How does a small helical protein cover exposed hydrophobic side chains while satisfying the amides, backbone groups and charges around them? That is the problem posed by this site on a DUF2489 domain-containing protein, and the starting point is a 65-residue minibinder. Every structure and binding outcome here comes from prediction rather than experiment.

Target sequence: MTSRRTEFAAAVLDLLDFIEEKIGEAQQDETSRIGAVGEAAGAVPVLRDRLSENEFVQANFILVLGNVIEERWAPDWWEGFAKMERMEFEQAARDLAGPEGRLAILRKIVAEAGAA

Starting binder: MSLYERQVAEARELLEQFRQSDRFAPTALEEAEKTISELERTPASNEKAQKKAAKLLAHMRKLAQ

Backbone model:
């Protein structure tokens, strides 16, 4: 029903917002980086489970993110991300959570799926 | 043609098929286009590109089913 689709989009957007928030915390405070990145990484399985509820959105996320939804990609990447040297971490954080980053692209896809 | 070049060519072919369907959002097609275009201009000797092409193609094959 229409309200279920709205609830789905809201749930996915909340997870993306949470991930972006934790990456922002990691960027602002180096002492919190490992913890904040770990919290973001913990949201990935929940996001994957929610995406399995909507084939259109799931297919588009897979196309954009490659293996991010797959277990063998997401955990390894997040572990490496937490341990990057400062300059590399800043670039990766910007690529993911910046205004033109992957999370922004995924939000746009969710909005496009809702408008369709 | 190297394995890499064949994989990138197949990914290009699949992307063009995806454009013909209504399964994919415009933003997702645009991002796939950017990725494939980058791979097309990257030398086959680039090991990071080899891995990216193989992973992308595997996902696109699944999506084409």
């Amino acid at each position: 029903m229409t309200s279920r689709r709205t609830e789905f989009a809201a749930a996915v957007l909340d997870l993306l917002d949470f991930i972006e928030e934790k990456i922002g915390e990691a960027q602002q405070d180096e002492t919190s980086r490992i913890g904040a990145v770990g919290e973001a990484a913990g949201a990935v399985p929940v996001l994957r489970d929610r995406l399995s509820e909507n084939e259109f959105v799931q297919a588009n996320f897979i196309l954009v993110l490659g293996n991010v939804i797959e277990e063998r990609w997401a955990p390894d990447w997040w572990e490496g991300f937490a341990k990057m040297e400062r300059m590399e971490f800043e670039q990766a954080a910007r690529d993911l959570a910046g205004p033109e980053g992957r999370l922004a692209i995924l939000r746009k896809i969710v909005a496009e799926a809702g408008a369709a | 043609m190297s394995l890499y070049e064949r994989q990138v060519a197949e990914a290009r072919e699949l992307l063009e098929q995806f454009r013909q369907s209504d399964r994919f959002a415009p933003t997702a097609l645009e991002e796939a286009e950017k990725t494939i275009s980058e791979l097309e201009r990257t030398p086959a000797s680039n090991e990071k590109a080899q891995k990216k092409a193989a992973k992308l193609l595997a996902h696109m094959r699944k999506l084409a089913q």

Each variant is made from and compared with the parent, the best design so far. Residues belong to the binder unless marked as the target's.

## Variant 1

Problem: Does A25F+E47K sacrifice binding strength?

Solution: Yes, predicted strength drops. Loop residue 25 keeps its backbone hydrogen bond to target N60, and its new ring reaches target F56, A113 and A116. Position 47, in helix 3, makes no lasting contact before or after. The contacts do not explain the loss.

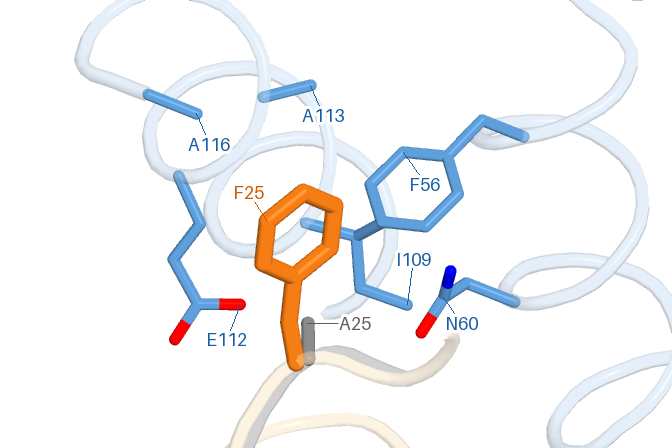
A25F beside target F56, N60 and E112, with the old side chain gray, the new one orange and target residues blue. Here and below, any dashes link polar atoms that lie close in one sampled model; the discussion ignores those that don't recur across predictions.

## Variant 2

Problem: Should I worry about how A25Q+A28I+A32Y affects binding?

Solution: Yes, binding is predicted to worsen greatly, and no reliable bound arrangement emerges. In the parent, A25 lies against target E112, while helix 2 sets A28 against target N60 and I109 and A32 against target L63. Enlarging these alanines together may crowd the interface.

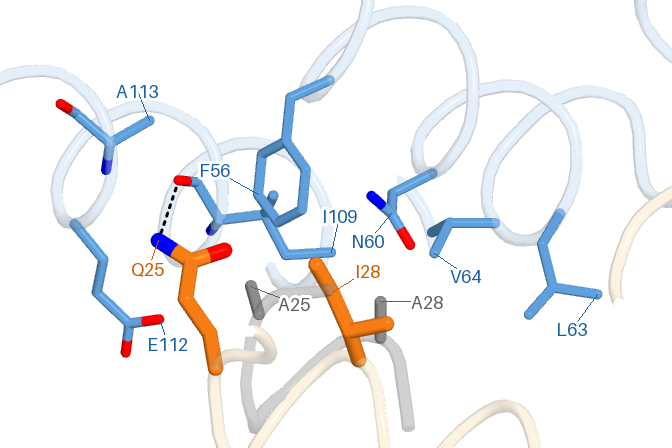
A25Q and A28I with target N60, I109 and E112.

## Variant 3

Problem: How does T27H+E31D+M60W affect the thermodynamic favourability of binding?

Solution: It is essentially unaffected in the prediction. In helix 2, H27 hydrogen-bonds to target E112 as threonine does, but the shorter D31 loses the salt bridge to target R102. In helix 3, W60 adds a hydrogen bond to the backbone of target L63. Gains and losses may cancel, and the parent stays.

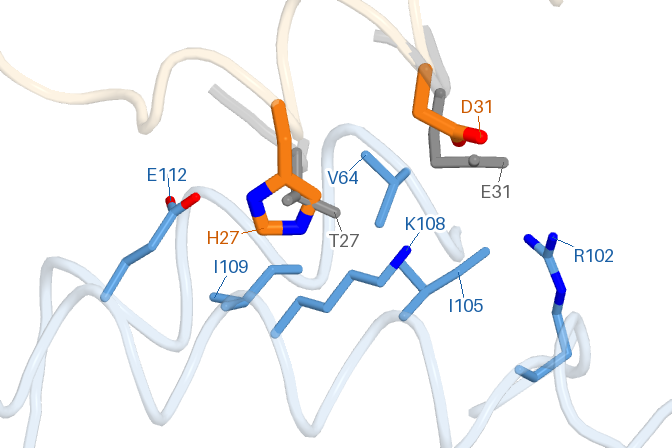
T27H and E31D with target R102, I105 and E112.

## Variant 4

Problem: Does A25F+L29I+L56R give better affinity than the parent has?

Solution: Yes, far better predicted affinity, and this becomes the parent. In helix 3, L56 only grazes target L63, whereas the longer R56 hydrogen-bonds to that residue's backbone. Position 29, in helix 2, stays marginal. F25 makes the same contacts as in variant 1, so the opposite outcomes probably reflect the accompanying mutations. R56 is a plausible contributor, though it is not tested alone.

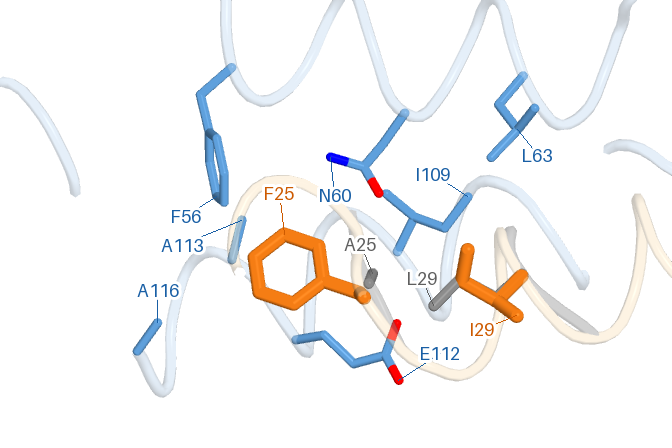
A25F and L29I with target F56, L63 and A113.

## Variant 5

Problem: Is R23K+H59N+K62R a gain, a loss or neutral for binding?

Solution: A large predicted loss. Loop residue 23 keeps its backbone hydrogen bond to target N60. In helix 3, N59 retains histidine's contact with target I62 but loses target G66, and R62 merely brushes target I62. New polar contacts appear elsewhere, leaving the size of the loss unexplained.

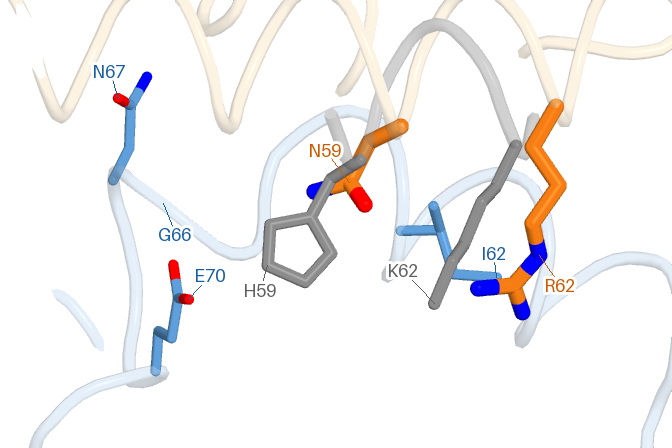
H59N and K62R with target I62, G66 and N67.

## Variant 6

Problem: Does R23K+H59N cost binding strength?

Solution: Yes, predicted strength falls, though less than in variant 5, suggesting that K62R does harm there. K23 keeps the backbone bond, and N59 touches target I62 and G66, hydrogen-bonding to the glycine's backbone. F25 slips off target A116, but no contact clearly accounts for the decline.

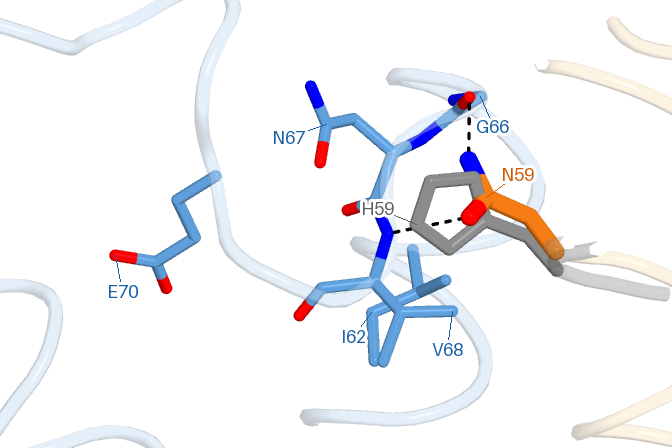
H59N with target I62, G66 and N67.

## Variant 7

Problem: Is F24I+F25V any cause for concern about binding?

Solution: Yes, binding is predicted to be much weaker. In the loop, I24 still meets target A59, N60 and L63, and V25 keeps most of phenylalanine's neighbours, trading target A116 for target I109. Smaller, branched side chains may cover this surface less fully than flat rings do.

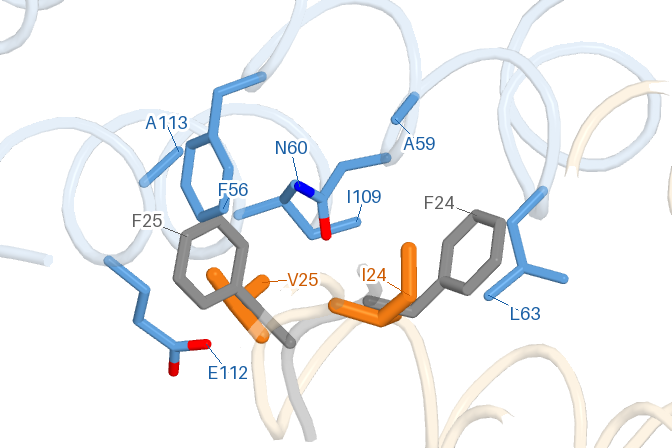
F24I and F25V with target F56, A59, N60 and L63.

## Variant 8

Problem: What happens to the favourability of binding with A32I+K52T?

Solution: It goes down sharply in the prediction. I32 rests on target L63 just as alanine does, gaining no partner for its extra bulk. In helix 3, T52 gives up lysine's faint contact with target N67. Crowding at position 32 is possible, as is a helix penalty from these beta-branched residues.

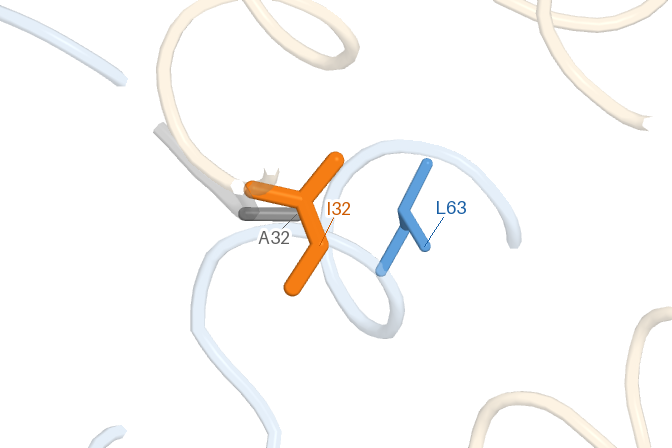
A32I with target L63.

## Variant 9

Problem: Does R23L+A28L improve on the parent's affinity?

Solution: No, predicted affinity is far poorer, and the binder cannot be placed with confidence. Both original residues meet target N60, R23 through its backbone and A28 by close packing. As in variant 2, a bulky residue at 28 may not fit, although R23L could also matter.

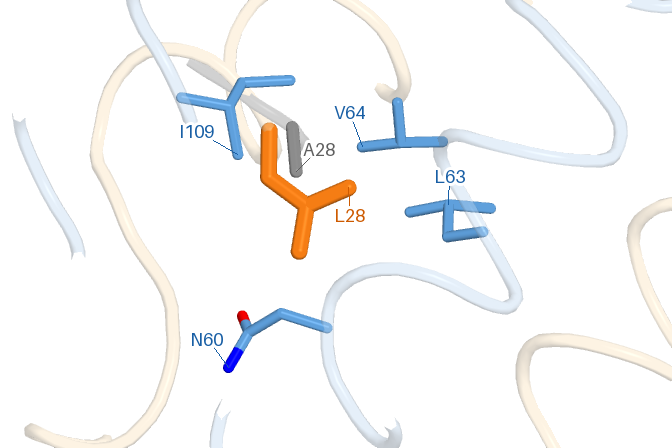
A28L with target N60, L63, V64 and I109.

## Variant 10

Problem: Does I29W+A32M+K55S count as a gain, a loss or neutral?

Solution: A large loss in computed binding. W29 finds no stable partner, and M32 reaches only target L63, which alanine already touches. In helix 3, S55 loses lysine's packing against target N67 and its salt bridge to target E71. Removing that charge pair is one plausible cause.

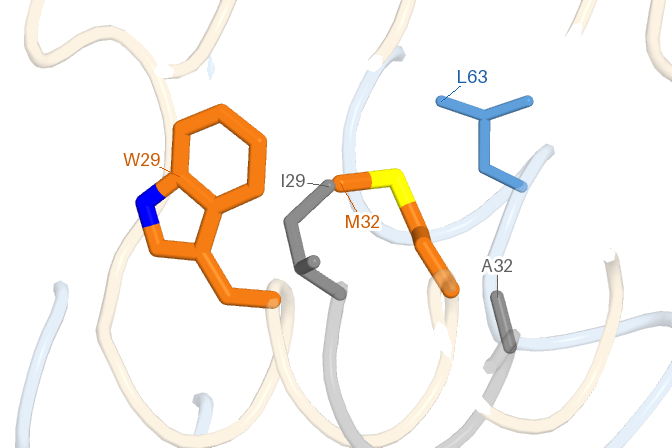
I29W and A32M with target L63.

## Variant 11

Problem: Does E38R+H59N sacrifice binding strength?

Solution: No, predicted strength improves greatly, and this becomes the parent. N59 keeps histidine's packing and hydrogen-bonds to target N67 and the backbone of target G66. A compact amide, able to donate and accept, seems suited to this target loop. Yet H59N also appears in losing variants 5 and 6, without that bond to target N67, so context matters. Position 38, in helix 2, has no persistent contact either way, but its charge reversal could act indirectly.

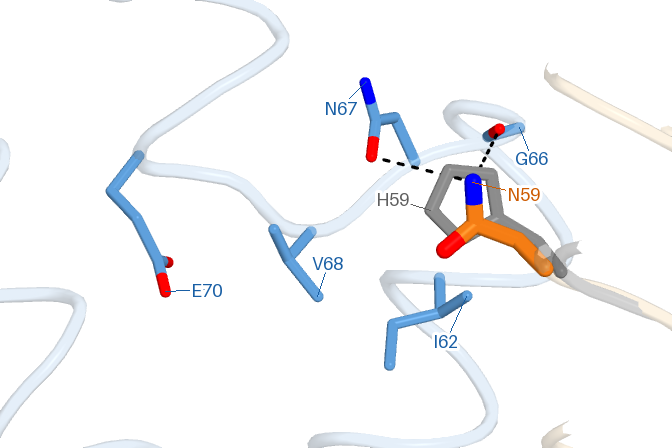
H59N with target I62, G66 and N67.

## Variant 12

Problem: Should I be concerned about binding with D22R+L63R?

Solution: Yes, predicted binding deteriorates badly, with no dependable model of the complex. The binder's L63, in helix 3, normally nestles against target A59, I62 and L63, a hydrophobic patch where arginine's charge is probably costly. Loop residue D22 only skims target F56, but its replacement may contribute.

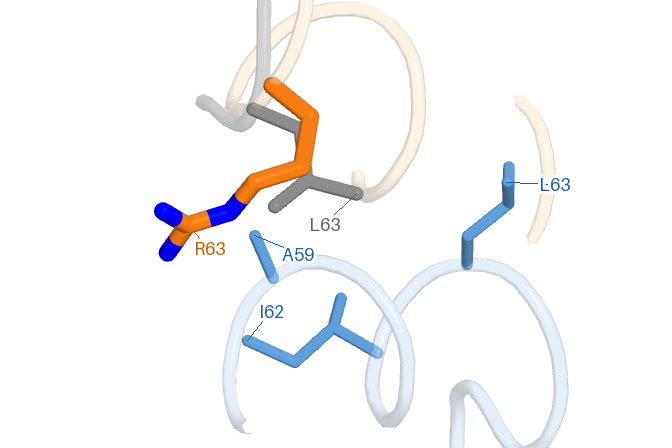
The binder's L63R with target A59, I62 and L63.

## Variant 13

Problem: How does F24E+I29V+E31N change the favourability of binding?

Solution: It is computed to fall steeply, and the binder's placement becomes uncertain. F24E puts a carboxylate where a ring covers target A59 and L63, while E31N removes the charge that pairs with target R102. Either could hurt, and I29V alters only a glancing contact.

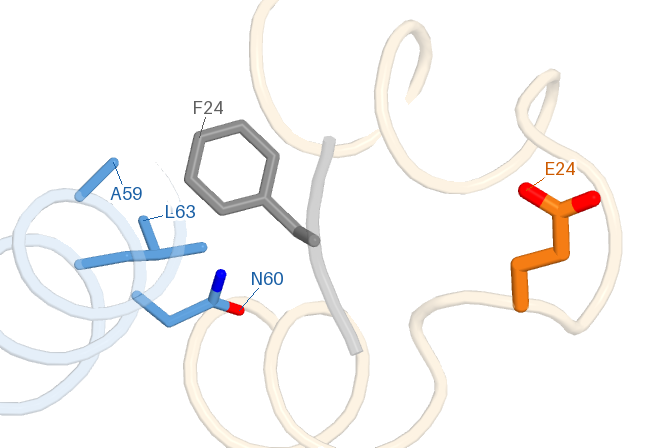
F24E, laid onto the parent's pose, with target A59, N60 and L63.

## Variant 14

Problem: Does F25W+I29M give higher affinity than the parent has?

Solution: No, expected affinity is much lower. W25 adds packing against target V57 and N60, while M29 remains peripheral. Farther off, R56 loses a hydrogen bond to the backbone of target V64, and N59 loses its bond to target N67 and its packing against target G66. The larger ring may shift the binder at helix 3's expense.

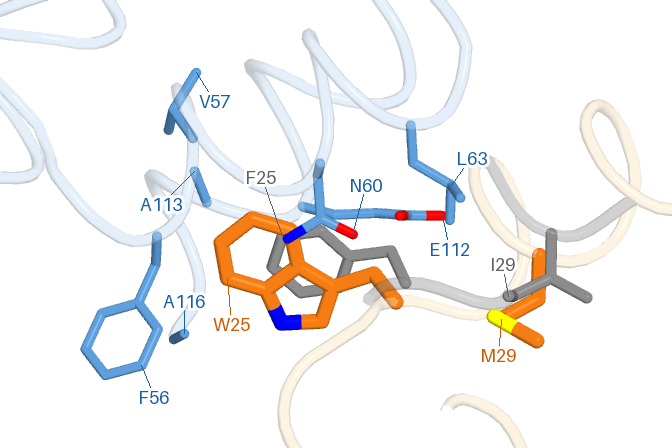
F25W and I29M with target F56, V57, N60 and L63.

## Variant 15

Problem: Which label fits F25N+E31W+N59Y: gain, loss or neutral?

Solution: Loss, and predicted to be large. N25 hydrogen-bonds to target E112 but leaves target F56. W31 bonds to the backbone of target V64 but cannot form a salt bridge with target R102. Y59 reaches target I69 and E70 without asparagine's hydrogen bonds, and K55 loses its salt bridge. The new contacts apparently fail to repay those lost.

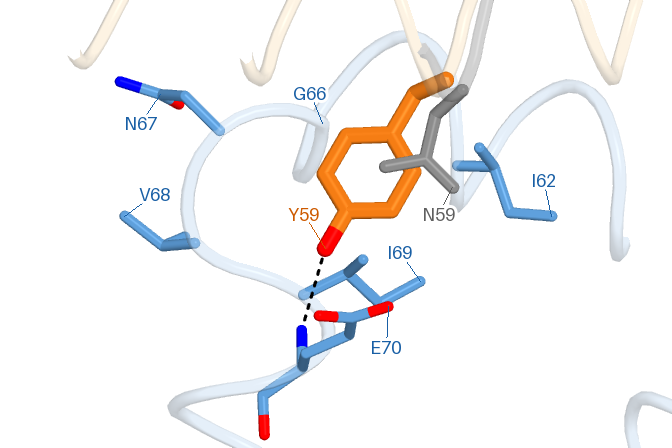
N59Y with target G66, N67, I69 and E70.

## Variant 16

Problem: Does F25M+A28S+R56I give up binding strength?

Solution: Yes, predicted strength falls a long way. M25 still covers target F56, and S28 adds a hydrogen bond to target N60. I56, however, drops out of the interface, losing arginine's bonds to the backbone of target L63 and V64. That is a likely cause, though the mutations are not separated.

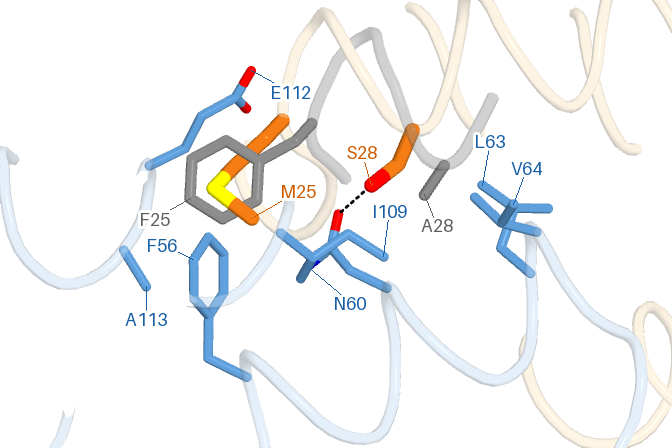
F25M and A28S with target F56, N60 and I109.

## What this target wants

The best design is variant 11, which carries A25F+L29I+E38R+L56R+H59N. It has a confidently modelled interface and is predicted to bind far better than the start.

Final binder: MSLYERQVAEARELLEQFRQSDRFFPTAIEEAEKTISRLERTPASNEKAQKKAAKRLANMRKLAQ

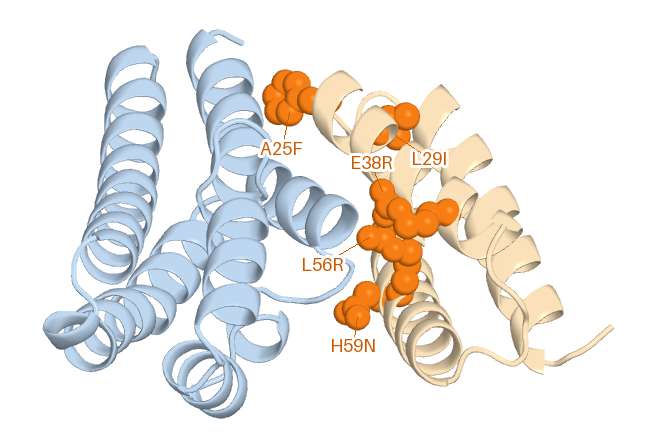
The final complex, with the target pale blue, the binder pale orange and side chains that differ from the start as orange spheres.

The predictions favour hydrophobic cover for target L63 and its neighbours, supplied by the binder's F18, F24, A32, M60 and L63. In the loop, they favour phenylalanine at 25 against target F56 and A113, with the backbone at 23 and 25 bonding to target N60. Small alanines suit the close approach at 28 and 32.

Around this core, they favour matched polar groups: R56 for the backbone of target L63 and V64, N59 for target G66 and N67, T27 for target E112, and salt bridges from E31 to target R102 and from K55 to target E71. Positions 27, 31 and 60 show some latitude, tolerating one joint replacement.

The predictions argue against bulk at 28 or 32, charge at binder positions 24 or 63, replacing the loop phenylalanines, and shortening K55 or R56. Because the mutations come in groups, each of these preferences remains an inference.